Engineer: The target is a bacterial DUF4258 domain-containing protein: MNYDTIRQCVQGCRFTDHARREMETEPLGRISVDEILGVLDSGGIIEEYPDDGPYPSCLIFGRTQEGRPLHVVCAPVVDEGRLIIITVYQPDPARWEADWRRRKVR

The starting design is an 85-residue minibinder: MKKKLTKEDEKALYKGLEYLVEIKEKAKSPEEAFEKFKKLKKEGKFPAFFPFKSDIYVFLQRQFPETFGDMTFEELIKKVEEYAQ

Predicted structure:
Amino acid sequence: MNYDTIRQCVQGCRFTDHARREMETEPLGRISVDEILGVLDSGGIIEEYPDDGPYPSCLIFGRTQEGRPLHVVCAPVVDEGRLIIITVYQPDPARWEADWRRRKVR
Amino acid sequence: MKKKLTKEDEKALYKGLEYLVEIKEKAKSPEEAFEKFKKLKKEGKFPAFFPFKSDIYVFLQRQFPETFGDMTFEELIKKVEEYAQ
């Protein structure tokens, strides 16, 4: 999966009630739709879940305009022009290296 | 082969994601989380209403990082599926 696939689907971005609840309850601060859209525009894929279904999904890292690091899990549905937002969070510095792309080894 | 989401498939997909809410709010241990997944299976809601297993993966890694933080997606999902059998 390359990032052009994500960009093709961003205009059809869809948030479930589940994803919106995760945004409201993020322990490191509420996450807005505008923050997520900015991350989707400028971010990069850091993990892929090809065996996820019904569509393959991926983990995206990017920073908001204010510099906030975010992780977004999403599945592009290219034929429908939709991007399903599965979940979103601010990564925990205890579990991620300073680049927010590599998991810390225990 | 392409899969095309119908409106009914889309509703089922988003409904499956909603079942995670109770688990995310109430499970205090990996064992409680696995028991709640098993309950969803008995009610016919898992995996039919839980299509994106990446949400399970992210939840378990964030909530119980000492137990699951080093597991890959494939390892953790395999463990959940074996438990739910």
């Amino acid at each position: 999966m390359n990032y052009d696939t994500i960009r093709q689907c961003v205009q059809g971005c869809r948030f479930t009630d589940h994803a919106r609840r995760e945004m409201e309850t993020e322990p490191l601060g509420r996450i807005s739709v505008d923050e997520i859209l900015g991350v989707l525009d400028s971010g990069g894929i850091i993990e892929e879940y090809p065996d996820d279904g019904p569509y393959p999904s991926c983990l995206i890292f990017g920073r908001t305009q204010e510099g906030r690091p975010l992780h977004v899990v999403c599945a592009p549905v290219v034929d429908e022009g939709r991007l399903i937002i599965i979940t979103v969070y601010q990564p925990d510095p205890a579990r991620w290296e300073a680049d927010w792309r590599r998991r810390k080894v225990r | 082969m392409k899969k095309k989401l119908t409106k009914e498939d889309e509703k089922a997909l988003y409904k499956g994601l909603e079942y995670l809410v109770e688990i995310k709010e109430k499970a205090k241990s990996p064992e409680e989380a696995f028991e709640k997944f098993k309950k969803l299976k008995k009610e016919g809601k898992f995996p039919a209403f839980f299509p994106f297993k990446s949400d399970i993966y992210v939840f378990l890694q964030r909530q119980f990082p000492e137990t699951f933080g080093d597991m890959t997606f494939e390892e953790l999902i395999k463990k959940v599926e074996e438990y739910a059998q």

Where do they meet?

Analyst: The binder's Phe52 loop and helix 4 cover the target's strands and its loop from Asp52 to Tyr55. Binder helix 1 lies beside the target helix carrying His18, Arg21 and Glu22. All structures and outcomes here are computed predictions, with no laboratory measurement behind them.

Engineer: Each step modifies the parent sequence, the best design so far. What does Phe52Val do?

Analyst: It is predicted to be severely damaging. In the parent, this loop phenylalanine sits between target residues Asp52 to Tyr55 and the hydrophobic Ala75, Ile84 and Ile86. Valine is probably too short to fill that space, and the variant cannot be placed reliably.

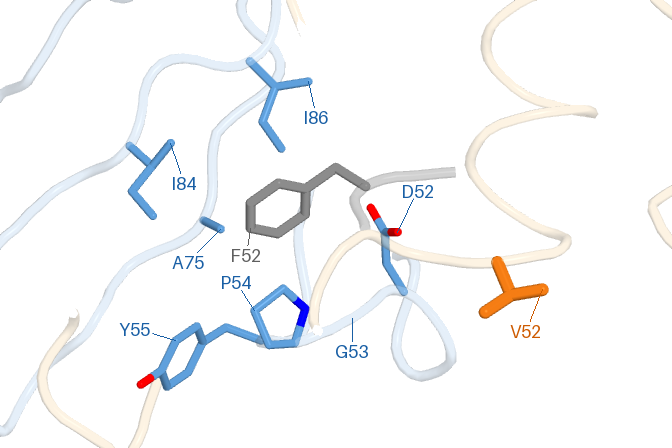
Phe52Val laid onto the parent's pose, with the old side chain gray, the new one orange, and target residues including Pro54, Ile84 and Ile86 blue. These views use one predicted model apiece and draw its polar contacts as dashes; the text follows the consensus of the predictions, so the two can differ.

Engineer: And Arg62Phe, in helix 4?

Analyst: That variant is expected to be a weaker binder. Arginine forms a salt bridge with target Glu26 and rests against target Tyr89. Phenylalanine cannot pair with a charge, which may explain the result, though its pose is uncertain.

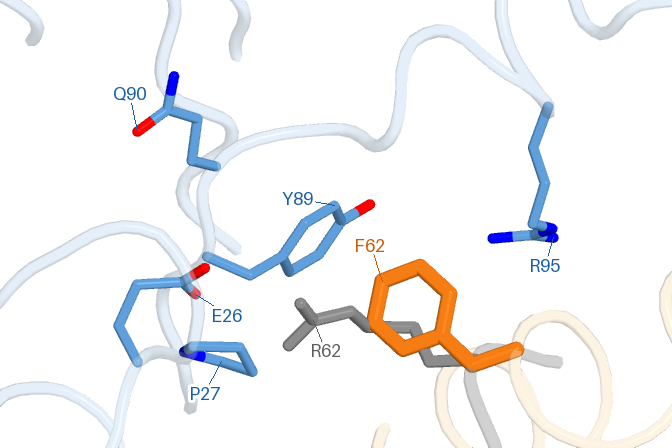
Arg62Phe with target Glu26, Tyr89 and Arg95.

Engineer: What about Tyr14Glu, in helix 1?

Analyst: It is expected to help, and it joins the parent sequence. Tyrosine lies against target Arg14 and Thr16, whereas glutamate has no consistent partner, and binder Leu5 loses a backbone hydrogen bond to target Tyr55. These contacts do not explain the gain.

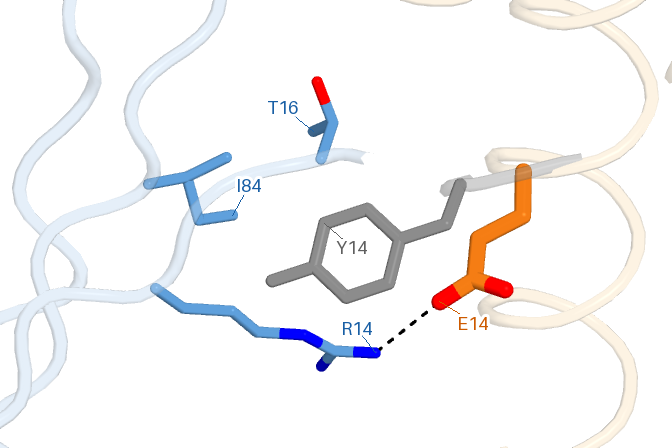
Tyr14Glu with target Arg14, Thr16 and Ile84.

Engineer: How does Phe52Leu fare on that parent?

Analyst: The design is far less likely to bind, by the model. The parent's Phe52 has its hydrophobic packing and a backbone hydrogen bond to target Gly53, while the variant has no dependable pose. Taken with valine, this suggests that the site needs the ring's size and flat shape as well as its hydrophobicity.

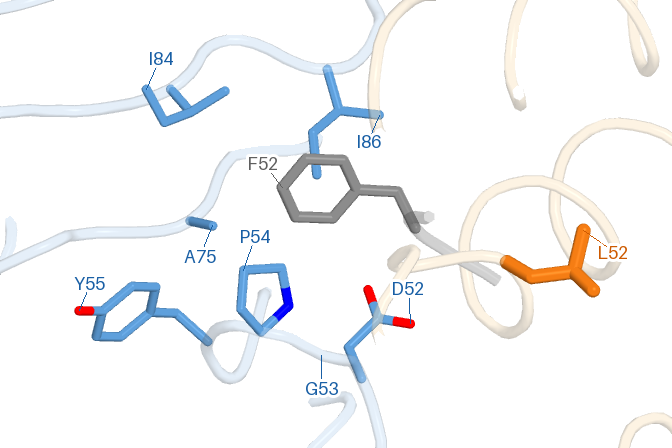
Phe52Leu with target Gly53, Pro54, Ala75 and Ile86.

Engineer: Ser54His, in helix 4?

Analyst: It is predicted to destabilize the complex greatly. Serine tucks against target Tyr49 and hydrogen-bonds to target Asp52 and Ser57. Histidine may be too bulky for that polar niche, and no clear binding arrangement emerges.

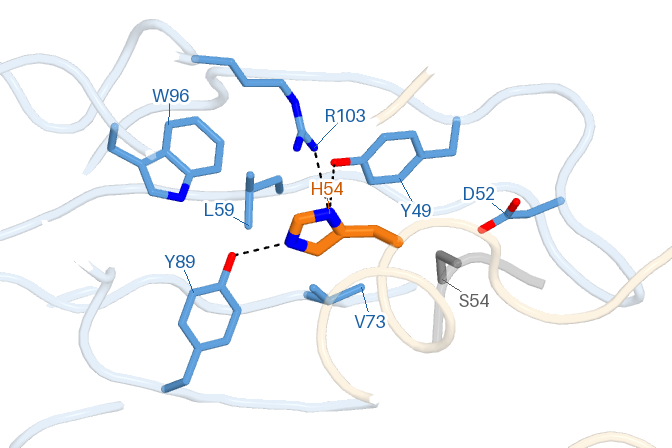
Ser54His with target Tyr49, Asp52 and Val73.

Engineer: What happens with Phe73Leu, in helix 5?

Analyst: A much weaker binder is expected. The phenylalanine lies against target Tyr49 and Asp52, and leucine presumably cannot reproduce that aromatic packing. The variant's placement is unresolved.

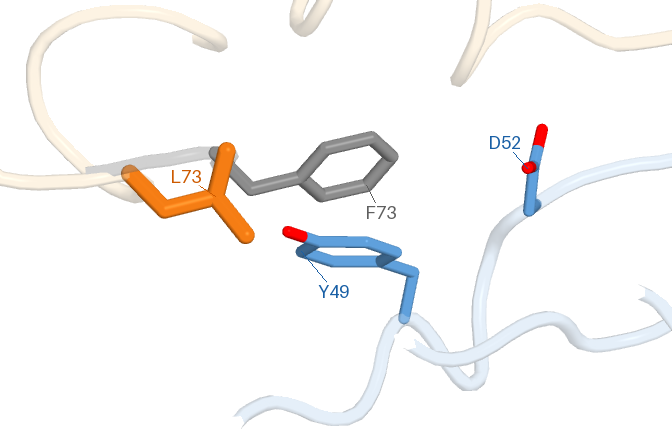
Phe73Leu laid onto the parent's pose, with target Tyr49 and Asp52.

Engineer: And Val21Gln, in helix 1?

Analyst: It is predicted to be tolerated, with about the same result, so the parent stays. Valine touches target His18 and Arg21. Glutamine keeps the arginine contact and hydrogen-bonds to the histidine, so a new hydrogen bond need not bring a net gain.

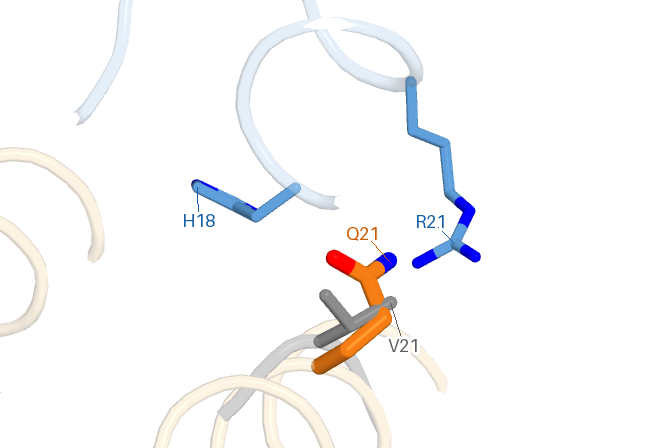
Val21Gln with target His18 and Arg21.

Engineer: What about Lys3His together with Phe73Val?

Analyst: The pair is expected to hurt badly. Binder Lys3, in the N-terminal loop, only grazes target Glu80, while Phe73 meets target Tyr49 and Asp52. The variant has no reliable pose. Given Phe73Leu, losing the ring is the likelier cause, but this step does not separate the changes.

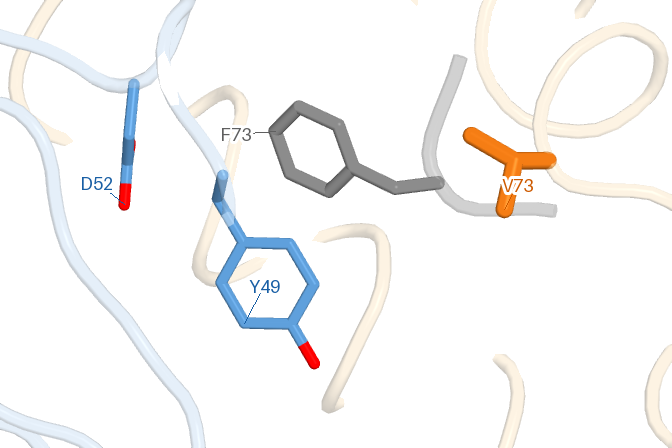
Phe73Val laid onto the parent's pose, with target Tyr49 and Asp52.

Engineer: Phe49Val with Pro51Leu?

Analyst: Together they are predicted to be very damaging. Phe49, in binder helix 3, rests on target Pro54, which valine merely brushes. Loop position 51 makes only glancing contact with either side chain. Hydrogen bonds from binder Phe52 to target Gly53 and from binder Lys24 to target His18 disappear, so one or both original residues may help position the binding loop.

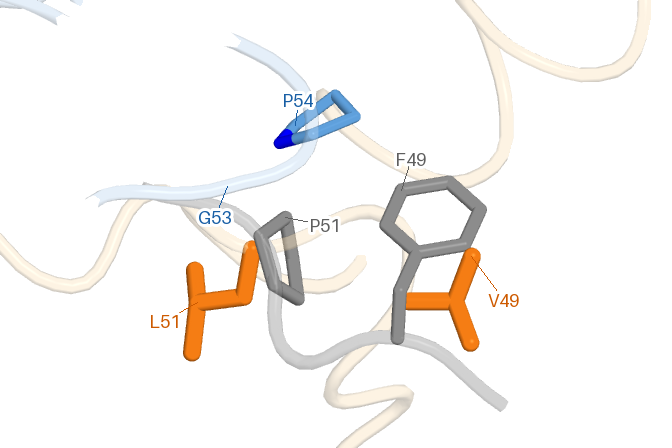
Phe49Val and Pro51Leu with target Gly53 and Pro54.

Engineer: What does Glu25Trp do in helix 1?

Analyst: By the model, it makes binding much less likely. Glutamate only just reaches target Arg21, and tryptophan finds no lasting contact. Losing a negative charge near that arginine could matter, but the contacts do not account for so large an effect.

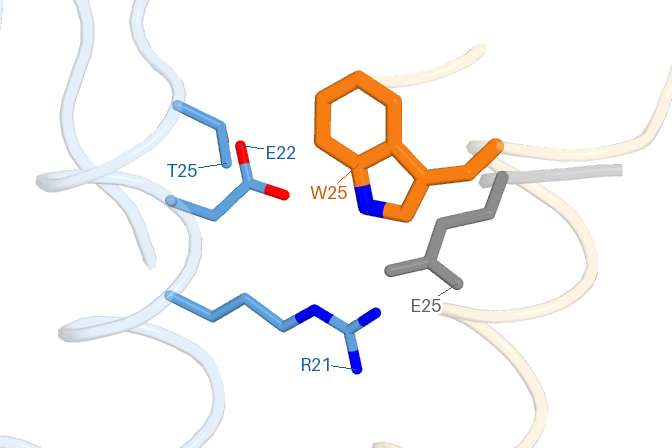
Glu25Trp with target Arg21, Glu22 and Thr25.

Engineer: And Asp55Thr with Phe73Ile?

Analyst: They are predicted to destabilize the complex sharply. Asp55, in binder helix 4, hydrogen-bonds to target His18 and touches target Ile86, and threonine does neither. Isoleucine only skims target Glu47, Tyr49 and Arg103. Binder Lys24 and Tyr57 also lose hydrogen bonds, and neither change can be blamed alone.

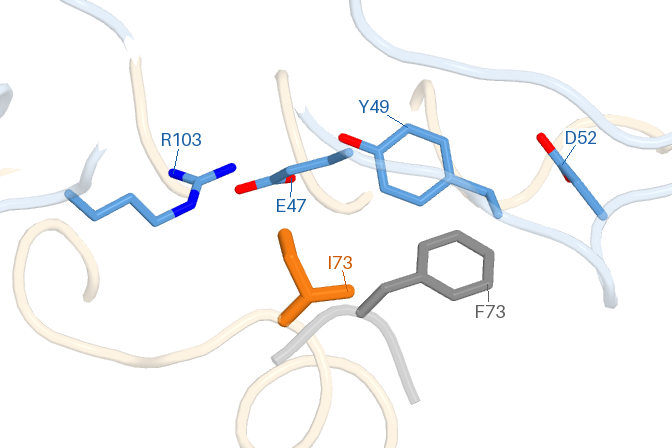
Phe73Ile with target Glu47, Tyr49, Asp52 and Arg103.

Engineer: How about Lys24Ser with Asp55Gln?

Analyst: This combination is expected to hurt. In helix 1, serine gives up lysine's salt bridge to target Glu22 and its hydrogen bond to target His18. Glutamine still touches target Ile86 but also leaves the histidine. New contacts appear elsewhere, including at the binder's N-terminus, but apparently do not compensate.

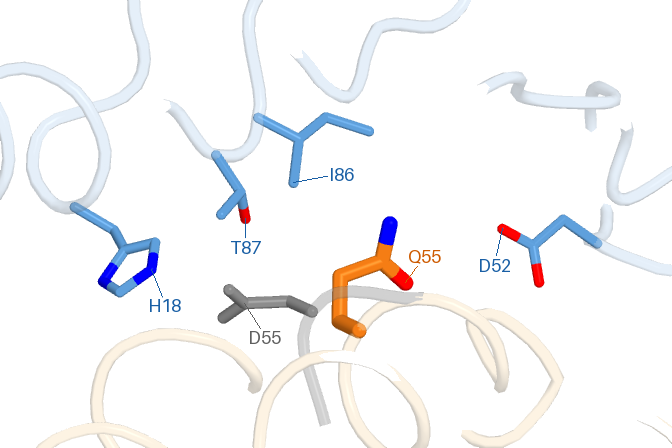
Asp55Gln with target His18, Asp52 and Ile86.

Engineer: Glu10Ser with Tyr57His?

Analyst: That design is expected to be a far weaker binder. Glu10, in helix 1, forms a salt bridge with target Arg82. Tyr57, in helix 4, lies against target Tyr49 and hydrogen-bonds to target Arg103. Serine lacks the charge and histidine the reach, so either could contribute, and the variant's pose is uncertain.

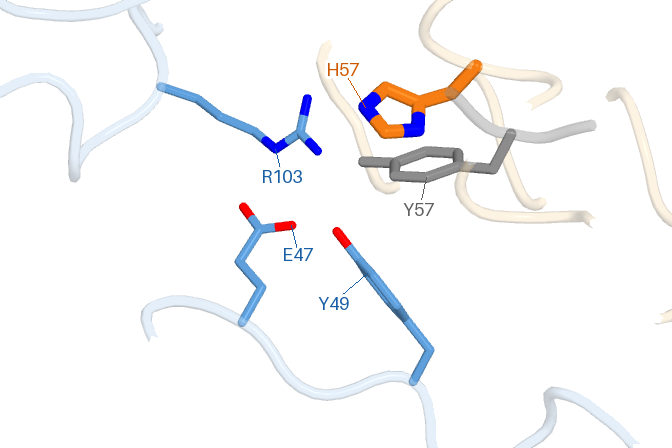
Tyr57His with target Glu47, Tyr49 and Arg103.

Engineer: What about Val21Asp with Asp55Ala?

Analyst: The pair is predicted to be advantageous, and both changes enter the parent sequence. Asp21 keeps valine's contacts and adds a salt bridge to target Arg21 and a hydrogen bond to target His18, despite sitting near the negative target Glu22. Ala55 only grazes target His18 and Ile86, and binder positions 24 and 55 both stop hydrogen-bonding to the histidine. Relocating the carboxylate plausibly lets one group serve two partners, though neither change is tested alone.

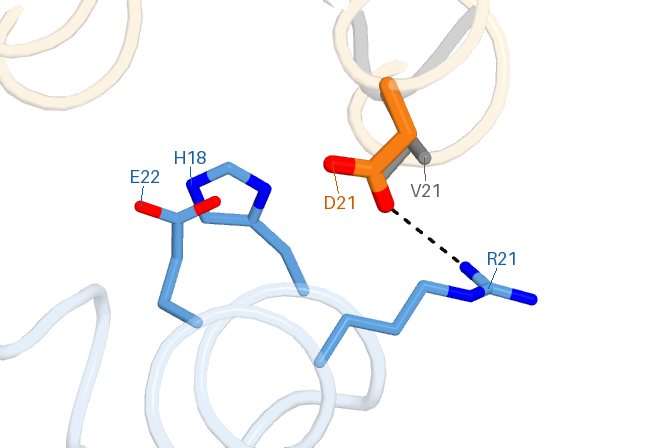
Val21Asp with target His18, Arg21 and Glu22.

Engineer: And Ser54Tyr with Pro65Tyr?

Analyst: They are expected to hurt greatly. Tyr54 reaches target Glu47, Val73 and Arg103 but drops serine's hydrogen bonds to target Asp52, while binder Phe52 and Val58 lose some packing. Loop position 65 touches target Arg95 either way. Crowding at position 54 would fit the histidine result, although losing the proline may also matter.

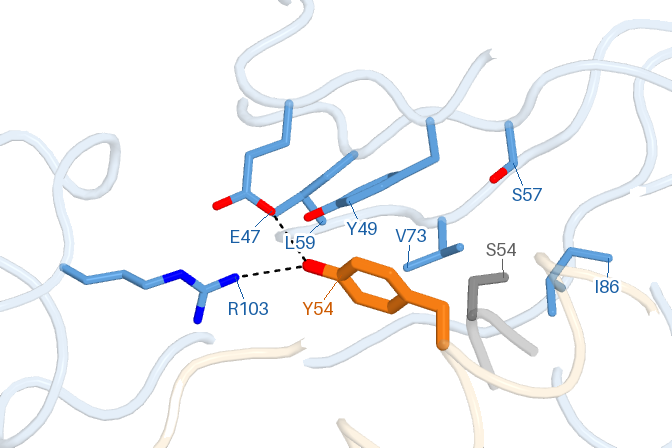
Ser54Tyr with target Glu47, Tyr49, Val73 and Arg103.

Engineer: What does Leu17Lys do in helix 1?

Analyst: It leaves the design less likely to bind, by the model. Leucine covers target Thr16 and His18, while lysine keeps only the histidine. Binder Glu14 also loses the contacts it makes with target Asp17 in this parent. A branched, nonpolar side chain seems to suit the patch better.

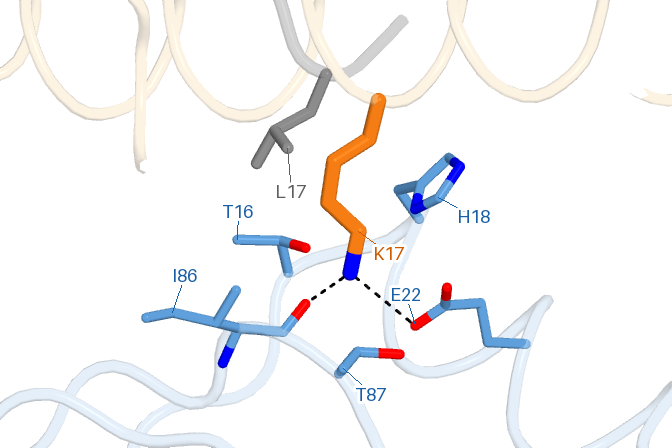
Leu17Lys with target Thr16, His18 and Ile86.

Engineer: Met1Trp with Phe73Pro?

Analyst: Heavy damage is predicted. The terminal methionine has no stable contact, and tryptophan merely brushes target Pro56. Proline touches target Arg103 in place of Tyr49 and Asp52, and binder Tyr57 loses its hydrogen bond to that arginine. The missing ring is again the likelier cause, and proline may also disturb helix 5.

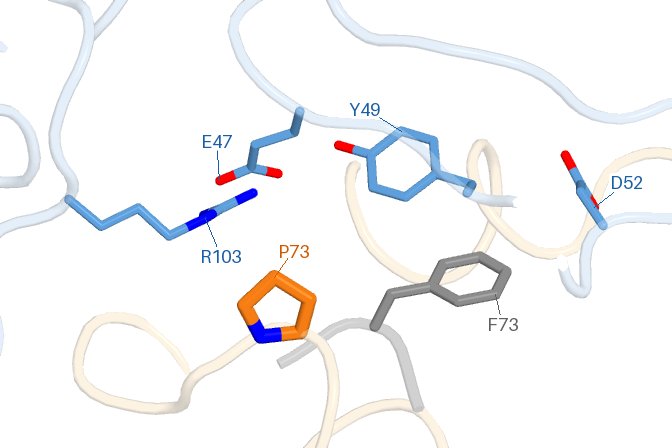
Phe73Pro with target Tyr49, Asp52 and Arg103.

Engineer: How about Lys4Glu with Glu14Trp?

Analyst: They are predicted to destabilize the complex. Binder Lys4 rests against target Glu80, and glutamate loses that contact, perhaps through repulsion. Tryptophan exchanges Glu14's hydrogen bond to the backbone of target Asp17 for the Arg14 and Thr16 contacts seen with tyrosine. Either change could be responsible.

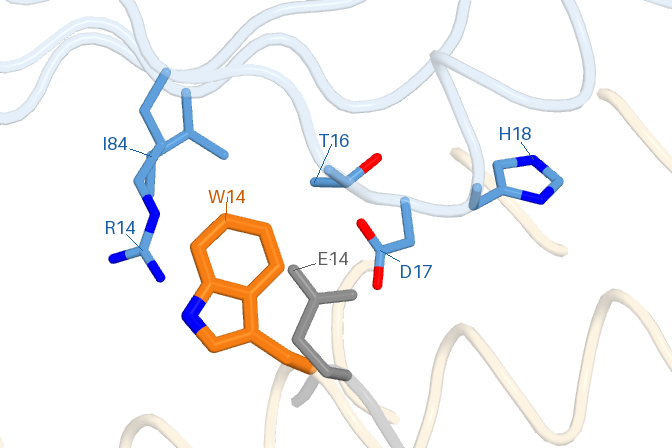
Glu14Trp with target Arg14, Thr16 and Asp17.

Engineer: And Lys3His alone?

Analyst: It is predicted to be about neutral, so the parent is kept. Lysine grazes target Tyr55 and Asp79, and histidine makes a backbone hydrogen bond to that tyrosine. Although the parent differs, this supports Phe73Val as the harmful half of the earlier pair.

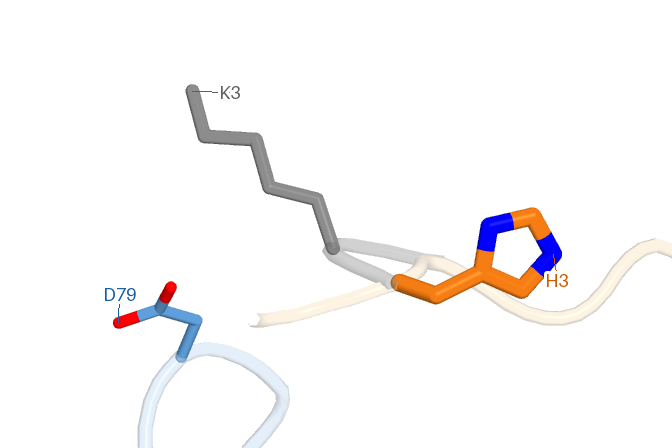
Lys3His with target Asp79.

Engineer: Which design is best overall?

Analyst: The one carrying Tyr14Glu, Val21Asp and Asp55Ala, which is expected to be a much stronger binder than the start: MKKKLTKEDEKALEKGLEYLDEIKEKAKSPEEAFEKFKKLKKEGKFPAFFPFKSAIYVFLQRQFPETFGDMTFEELIKKVEEYAQ

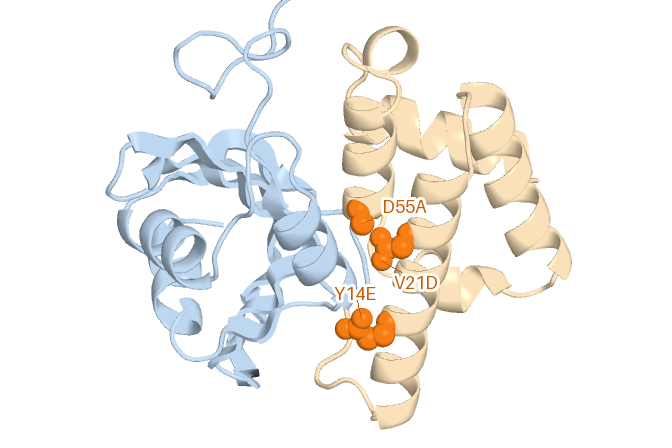
The final complex, with the target pale blue, the binder pale orange, and side chains that differ from the start as orange spheres.

Engineer: So what does this target want from a binder?

Analyst: The predictions favor phenylalanine at binder position 52, against target Pro54, Ala75, Ile84 and Ile86, and at position 73, against target Tyr49. They also favor a small, polar Ser54 facing target Asp52 and a nonpolar Leu17 over target Thr16 and His18.

Around that core, the preferred design matches charges: binder Asp21 with target Arg21, binder Arg62 and Lys24 with the target's Glu22 and Glu26 patch, and binder Glu10 with target Arg82. It has glutamate at position 14, pairs Asp21 with Ala55, and keeps Phe49, Pro51 and Tyr57, though several of these preferences rest on paired changes.

The predictions argue against aliphatic replacements for Phe52 or Phe73, bulk at position 54, lysine at 17, tryptophan at 25, and trading charged partners for neutral side chains.